The nanobody in this study covers a surface built from helices and short loops on a bacterial DUF2384 domain-containing protein. On that surface, leucine and tyrosine side chains lie among acidic groups, arginines and exposed backbone. None of the binders described here has been made or assayed, so their structures and their effects on binding are all predictions.

Target sequence, which may be one domain of the protein: MQAAEKAILMVGNKLGLNLSEVAAALNVHPRTVYRYKNHESVPSPDVRDRLGKLREISQLLTEVFVDQEAQLDWLYGSVPMLLGQRPIDKIRKGELDEVISILAGIHSGAFA

Starting nanobody: EVQLVESGGGLVQAGGSLRLSCVASGITISRRLMAWYRQPPGNERDWVATIYSEHKDYADSVKGRFTVSRDNAKNTLYLQMNSLEPEDTATYYCWDQKDNIWGQGTLVTVSS

Backbone model:
Amino acid sequence: MQAAEKAILMVGNKLGLNLSEVAAALNVHPRTVYRYKNHESVPSPDVRDRLGKLREISQLLTEVFVDQEAQLDWLYGSVPMLLGQRPIDKIRKGELDEVISILAGIHSGAFA
Amino acid sequence: EVQLVESGGGLVQAGGSLRLSCVASGITISRRLMAWYRQPPGNERDWVATIYSEHKDYADSVKGRFTVSRDNAKNTLYLQMNSLEPEDTATYYCWDQKDNIWGQGTLVTVSS
């Protein structure tokens, strides 16, 4: 419970997401995240899975880009492989797999 | 030694306007993700607006009424609040994402 709350806050800060945006990315209501904070509930398996995907995105960003500024530039930029959409907007909608796939491709050099 | 200081809060009639300032010292805000949050009396801190580079994002409740901006020469973040409603009553905080630094807040009270 403490670990889940701490991880949620760390990922949100790293990606520049407010708490309600993190909640949306986790497919939960913001009140649910507050309940984790107050030790009133435990994350479901689905929430833990989505948190793992957010941590994977955060890790991949660190591995692909030289610094946090470059990471934010990518997150807020228009990406052709997302049909010109911003990766941050995909994360805010909880569409995490597509973002992971693109970052993993960049990291491995698969599309070069 | 990083410090964020909000100012410009006060008592205002519904329908009125205020401009909040957040002066930063110990950091240069020009290339940082900065945000405004607010805490209504007796409630949790809610996100209001985020600025990164030229990107500005707003909570649905303030879209069209609030504008976030930044003056890099003055190292100052602004929140222009128009068409204020009693529900906008809160202590307003600025936030620096990179170092996770909060200001001490400035109180806005909107009377009907």

Residues are numbered sequentially along each chain, not by an antibody convention. In the starting model, the binder's CDR1 places Arg31 against target Glu69, and Leu33 against target Leu72 and Tyr76. From CDR2, Tyr52 and His55 meet the same helical stretch, while Asp57 pairs with target Arg86 and Arg92. Gln97 of CDR3 reaches target Asn13 and Gly16, and the framework touches target Asn18 and Tyr34.

Every edit is to the binder. Each mutant is built on and compared with the reference, the best design up to that point.

## Mutant 1: position 52

The edit p.Tyr52Trp ranks far lower than the starting design. In the reference, Tyr52 of CDR2 rests against target Leu72, Asp73 and Tyr76, and hydrogen-bonds to Asp73 and the backbone of Glu69. Tryptophan is still aromatic, but it is larger and lacks the hydroxyl, so it may suit neither the space nor the polar partners. No reliable binding arrangement emerges, which leaves no new contacts to inspect.

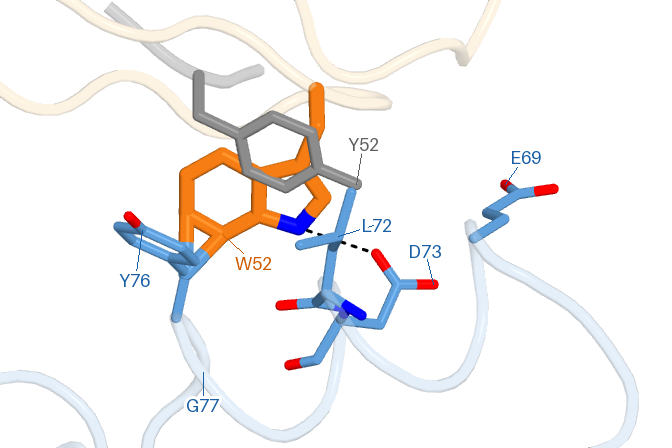
The edit p.Tyr52Trp near target Glu69, Leu72, Asp73 and Tyr76, with the old side chain gray, the new one orange and target residues blue. The close-ups each come from a single predicted structure, whose polar contacts are dashed; only those that persist from model to model count as bonds in the text.

## Mutant 2: positions 31, 53, 55 and 95

Together, p.Arg31Lys/p.Ser53Lys/p.His55Asn/p.Trp95Ser rank higher, and this mutant becomes the reference. In CDR2, Ser53 has no lasting contact, whereas Lys53 reaches target Glu69 and Asp73 and forms salt bridges with them. Lys31 in CDR1 still lies against Glu69 but loses the salt bridge made by arginine. Asn55 stays beside target Tyr76, exchanging histidine's hydrogen bond to that residue's backbone for one to target Arg86.

In CDR3, Trp95 only grazes target Asn13, and Ser95 makes no persistent contact. Unedited residues adjust too. Binder Gln97 moves its hydrogen bond from the backbone of target Asn13 to that of Gly16, while binder Lys98 gains a hydrogen bond to the backbone of target Lys14 and contact with Gln68. A positive charge beside the acidic patch is a plausible benefit, but no edit can be credited separately.

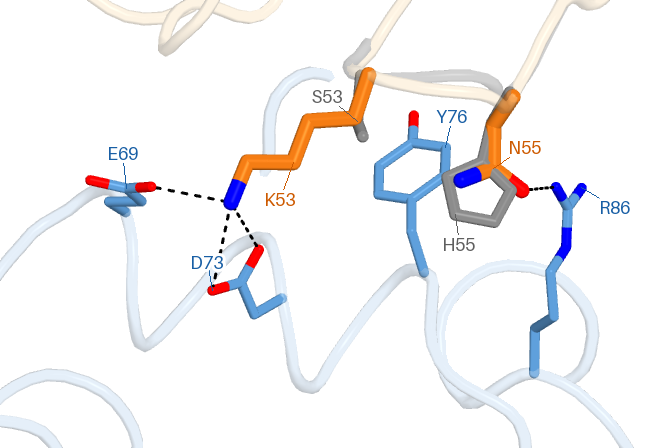
The edits p.His55Asn and p.Ser53Lys with target Glu69, Asp73, Tyr76 and Arg86.

## Mutant 3: position 100

With p.Asn100Asp, the ranking is essentially unchanged, and the reference stands. Asn100 of CDR3 lies against target Asn13, which aspartate only brushes. Neither the weaker contact nor the added charge seems to matter much, suggesting a peripheral position.

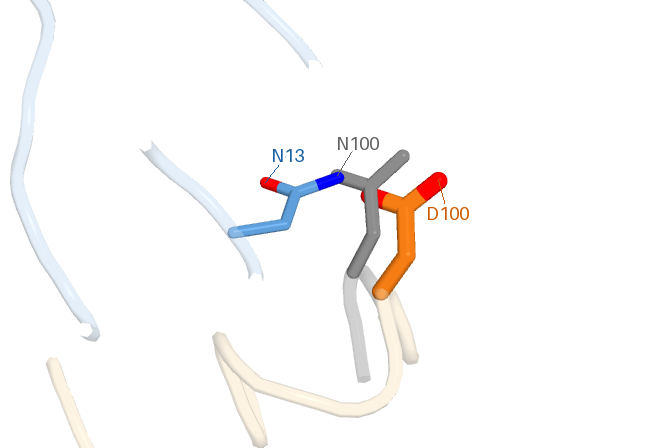
The edit p.Asn100Asp beside target Asn13.

## Mutant 4: positions 31, 52, 57 and 97

The combination p.Lys31Ile/p.Tyr52Asn/p.Asp57Glu/p.Gln97Ile ranks far lower. Ile31 removes a positive charge beside target Glu69, and Asn52 removes the ring that lies on target Leu72 and Tyr76. Glu57 lengthens the acid facing the target arginines, while Ile97 puts a branched hydrocarbon next to the backbone of target Gly16. The complex cannot be modelled with confidence, and the loss cannot be assigned to any one edit.

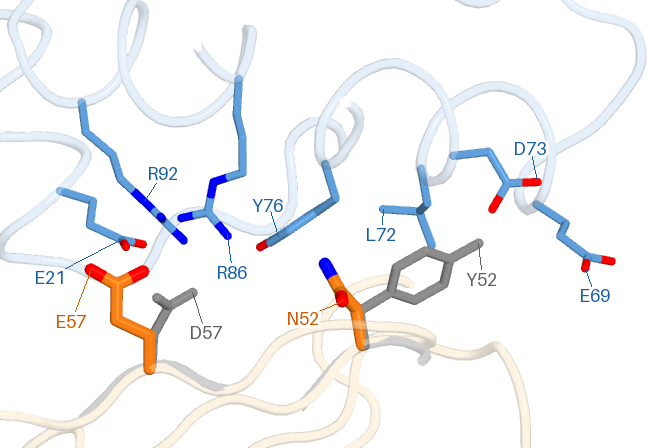
The edits p.Tyr52Asn and p.Asp57Glu, laid onto the reference pose, with target Glu69, Asp73, Tyr76, Arg86 and Arg92.

## Mutant 5: position 50

The edit p.Thr50Ser ranks about level with the reference and is not kept. Thr50 of CDR2 makes only glancing contact with target Tyr76, and serine, smaller by a methyl group, has no consistent partner. That methyl apparently contributes little.

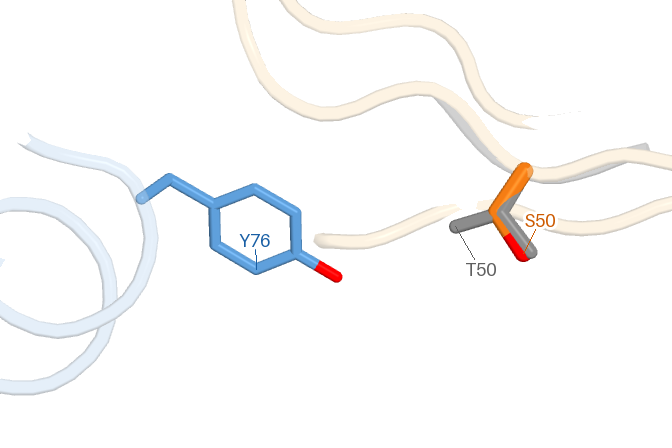
The edit p.Thr50Ser near target Tyr76.

## Mutant 6: position 57

A far lower ranking follows p.Asp57Met. The carboxylate of Asp57 forms salt bridges with target Arg86 and Arg92, which neutral methionine cannot replace. This edit alone leaves the binder without a dependable placement, suggesting that the charge pairing helps anchor CDR2.

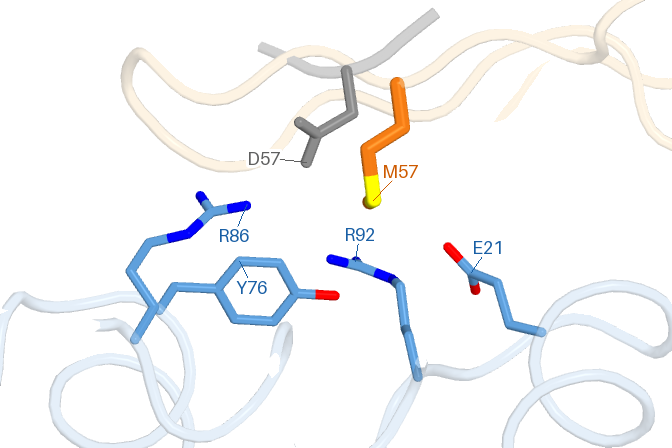
The edit p.Asp57Met with target Glu21, Tyr76, Arg86 and Arg92.

## Mutant 7: positions 53, 57, 97 and 98

The mutant p.Lys53Tyr/p.Asp57Glu/p.Gln97Arg/p.Lys98Leu ranks far below the reference. Tyr53 cannot form salt bridges with target Glu69 and Asp73. In the reference, Lys98 lies along target Lys14, Gln68 and Leu72, hydrogen-bonding to Gln71 and the Lys14 backbone, and leucine lacks its reach and polar tip. Arg97 adds bulk and charge near target Gly16, while Glu57 remains acidic. Losing the lysines may be costly, but without a trustworthy model of the complex the cause stays open.

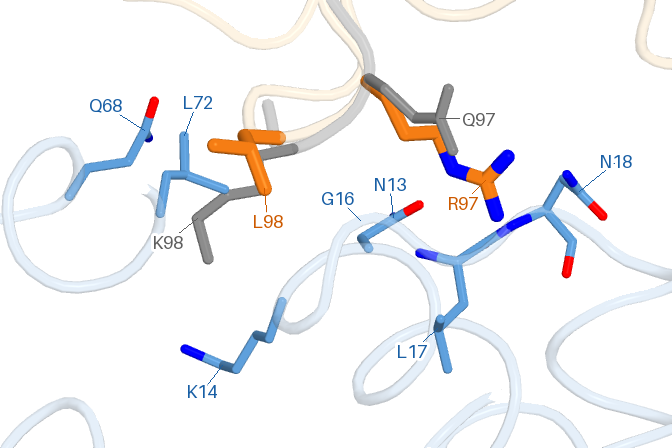
The edits p.Lys98Leu and p.Gln97Arg, laid onto the reference pose, with target Lys14, Gly16, Gln68 and Leu72.

## Mutant 8: position 32

Little changes in the ranking with p.Arg32Lys, so arginine stays. Either basic side chain at this CDR1 position only skims target Gln68. Binder Asp99 gains a hydrogen bond to Gln68, a reminder that an extra modelled contact need not improve a design.

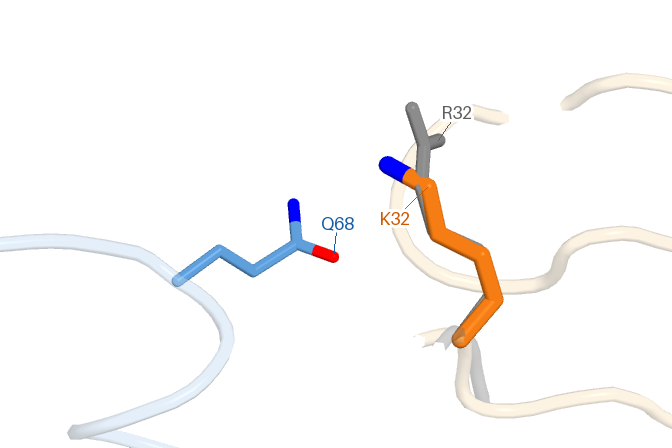
The edit p.Arg32Lys beside target Gln68.

## Mutant 9: positions 33, 52, 53 and 55

Combining p.Leu33Ile/p.Tyr52Trp/p.Lys53Tyr/p.Asn55Phe gives a mutant that ranks far lower. Ile33 alters the branching of a side chain that meets target Gly16, Leu72 and Tyr76. The CDR2 edits set large rings where the reference has polar bonds to target Glu69, Asp73 and Arg86. No convincing complex is predicted. Since p.Tyr52Trp is very damaging alone, the result says little about the other edits.

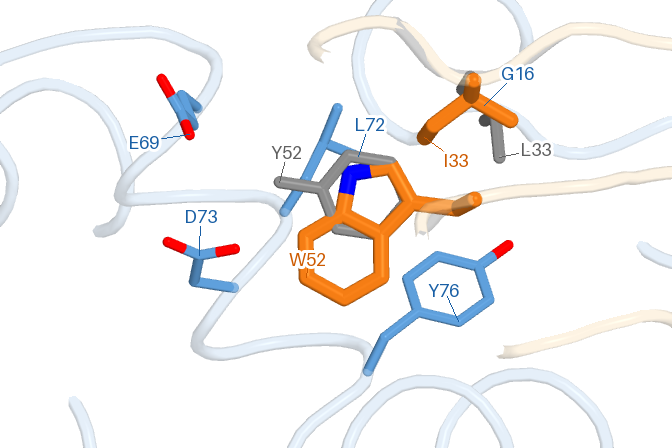
The edits p.Tyr52Trp and p.Leu33Ile, laid onto the reference pose, with target Gly16, Glu69, Leu72, Asp73 and Tyr76.

## Mutant 10: position 33

On its own, p.Leu33Trp ranks far lower. Leu33 of CDR1 fits against target Gly16, Leu72 and Tyr76, where a loop approaches the helix. Tryptophan keeps the hydrophobic character, yet the prediction no longer settles on a binding mode. Its rigid indole is probably too large for this junction.

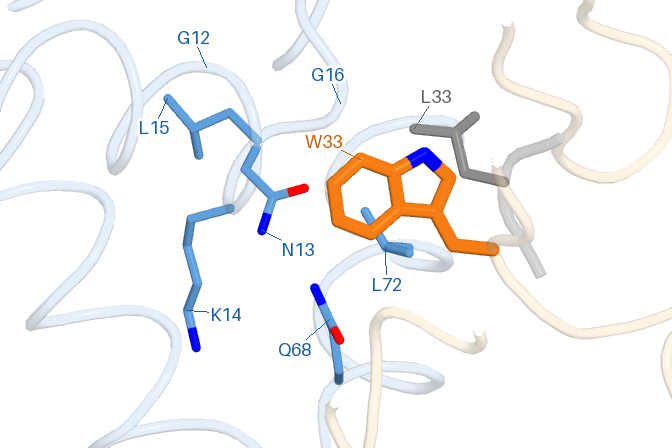
The edit p.Leu33Trp with target Asn13, Leu15, Gly16, Gln68 and Leu72.

## Mutant 11: positions 32, 33, 52 and 97

The set p.Arg32Thr/p.Leu33Ser/p.Tyr52Phe/p.Gln97Ser also ranks much lower. Ser33 withdraws hydrophobic surface from target Leu72 and Tyr76. Phe52 retains a ring but has no hydroxyl to offer target Asp73. Ser97 shortens the side chain at target Gly16, and Thr32 replaces a marginal neighbor of target Gln68. The binder's placement becomes unreliable, though these simultaneous losses do not establish the value of the tyrosine hydroxyl itself.

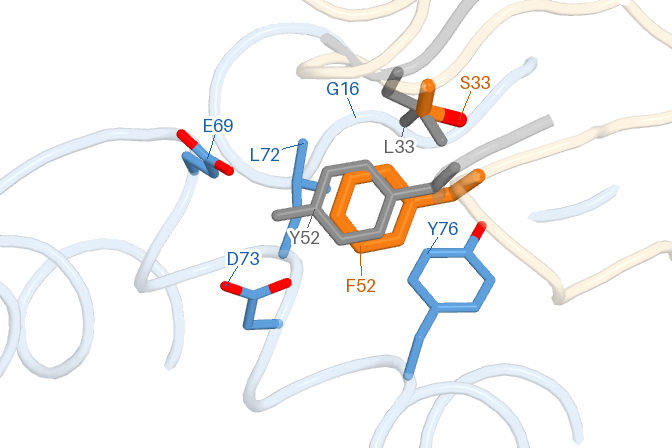
The edits p.Tyr52Phe and p.Leu33Ser with target Gly16, Glu69, Leu72, Asp73 and Tyr76.

## Mutant 12: position 52

The reference ranks far higher than p.Tyr52Glu. Glutamate gives up the aromatic surface that meets target Leu72 and Tyr76, and would bring negative charge toward target Glu69 and Asp73. Lost packing and repulsion are both plausible explanations, and no credible complex is available to separate them.

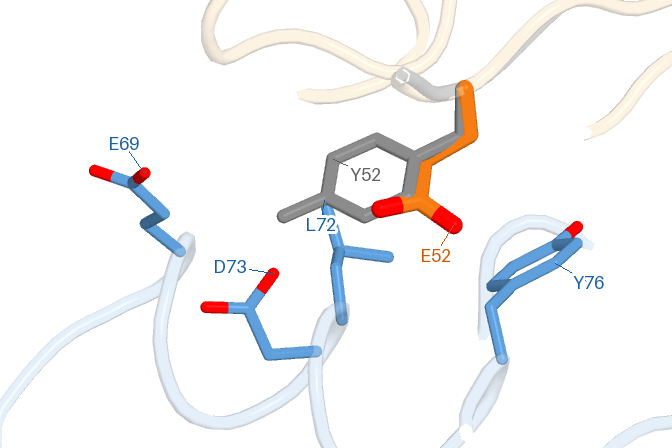
The edit p.Tyr52Glu, laid onto the reference pose, with target Glu69, Leu72, Asp73 and Tyr76.

## Mutant 13: position 100

The edit p.Asn100Thr leaves the ranking about where it is and is not carried forward. Threonine hydrogen-bonds to target Asn13, which asparagine simply rests against. If the site is exposed, such a bond may do little more than replace one to water.

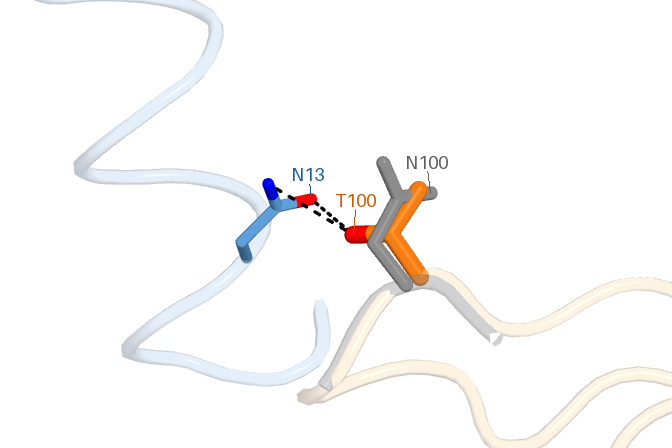
The edit p.Asn100Thr beside target Asn13.

## Mutant 14: positions 31, 33, 57 and 98

With p.Lys31Glu/p.Leu33Phe/p.Asp57Trp/p.Lys98Arg, the design ranks far lower. Glu31 would face like charge at target Glu69, and Phe33 enlarges the side chain beside target Leu72. Trp57 removes the partner of target Arg86 and Arg92, while Arg98 broadens the basic tip near target Gln71. The binding geometry is left uncertain. Loss of the acid at 57 could suffice, judging from p.Asp57Met, but it is not isolated here.

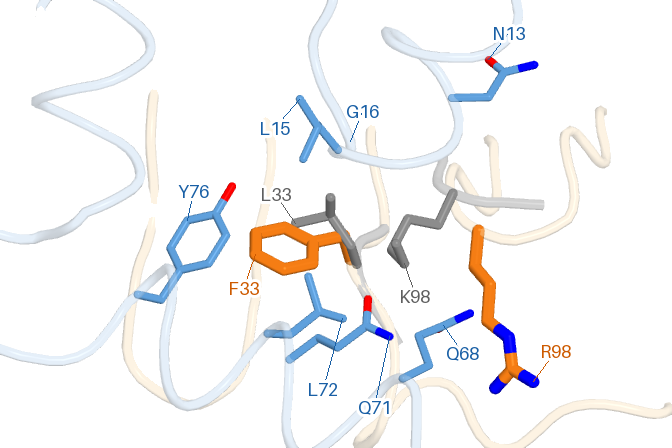
The edits p.Lys98Arg and p.Leu33Phe, laid onto the reference pose, with target Gly16, Gln68, Gln71, Leu72 and Tyr76.

## Mutant 15: position 100

The mutant p.Asn100Val ranks neither appreciably higher nor lower, and asparagine is retained. Valine makes only slight contact with target Asn13. Acidic, polar and hydrophobic replacements all fare alike here, so the position seems to contribute little.

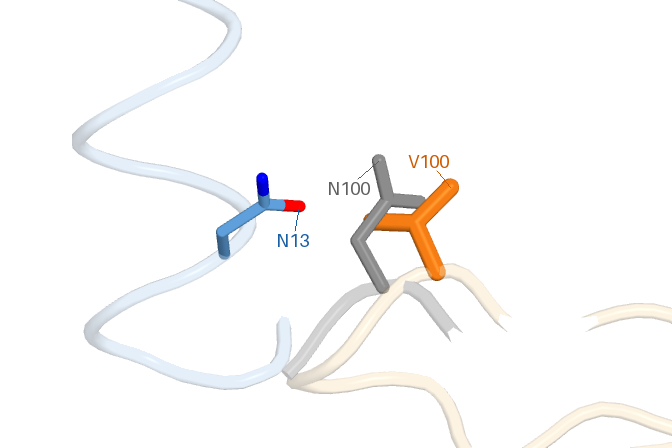
The edit p.Asn100Val beside target Asn13.

## Mutant 16: position 52

For p.Tyr52Val, the ranking is far lower, with no reliable complex. Valine is hydrophobic, but it is probably too short to cover target Leu72 and Tyr76, and its side chain cannot hydrogen-bond to Asp73. Taken with tryptophan and glutamate, this suggests that the site needs tyrosine's particular combination of shape and polarity.

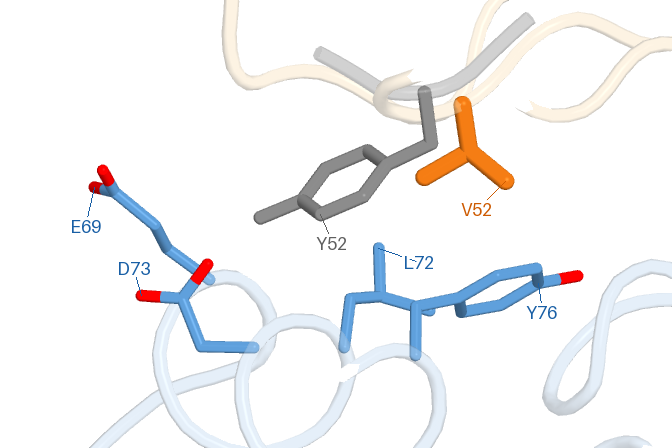
The edit p.Tyr52Val with target Glu69, Leu72, Asp73 and Tyr76.

## Mutant 17: position 57

The edit p.Asp57Glu ranks higher and becomes the reference. Glutamate preserves the salt bridges to target Arg86 and Arg92. It also comes close to the like charge of target Glu21, and binder Tyr37 loses contact with target Asn18, so the contacts alone do not explain the gain. The extra methylene may let the carboxylate meet the arginines at a better angle. Mutants 4 and 7 contain this same edit, so their losses probably stem from the accompanying changes.

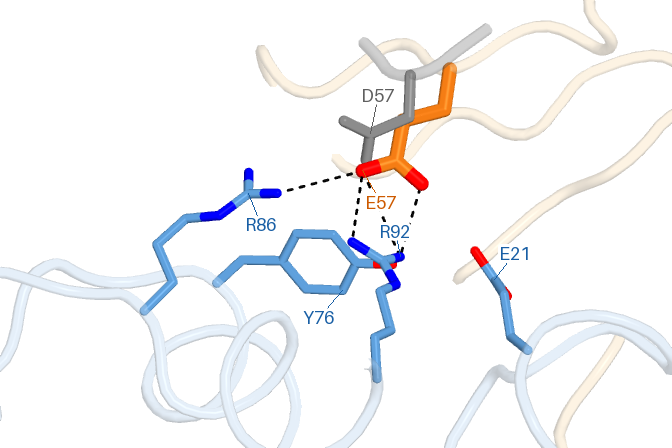
The edit p.Asp57Glu with target Glu21, Tyr76, Arg86 and Arg92.

## The resulting design

The best design overall is mutant 17, carrying p.Arg31Lys/p.Ser53Lys/p.His55Asn/p.Asp57Glu/p.Trp95Ser. It ranks far higher than the start, and its interface is predicted with moderate confidence.

Final nanobody: EVQLVESGGGLVQAGGSLRLSCVASGITISKRLMAWYRQPPGNERDWVATIYKENKEYADSVKGRFTVSRDNAKNTLYLQMNSLEPEDTATYYCSDQKDNIWGQGTLVTVSS

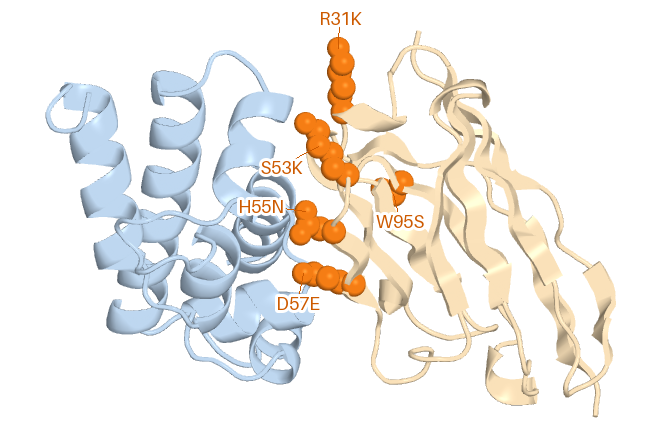
The whole final complex, with the target pale blue, the binder pale orange and side chains that differ from the start as orange spheres.

## What the target asks of a binder

The predictions favor Leu33 and Tyr52 of the binder against target Leu72 and Tyr76, with the tyrosine also hydrogen-bonding to Asp73 and the Glu69 backbone. They favor an acid at binder position 57 facing target Arg86 and Arg92, with glutamate preferred to aspartate.

Around these anchors, the favored design offers Lys31 and Lys53 to the acidic patch of target Glu69 and Asp73, and Asn55 to target Tyr76 and Arg86. Its Gln97 and Lys98 hydrogen-bond to the target backbone at Leu17 and Lys14, respectively. These positions, like Ser95, are changed only in groups, so their individual worth is less certain. The conservative edits at 32 and 50, and the varied ones at 100, make little difference.

The predictions argue against a bulky tryptophan at 33, against replacing Tyr52 with a larger, smaller or acidic side chain, and against removing the negative charge at 57.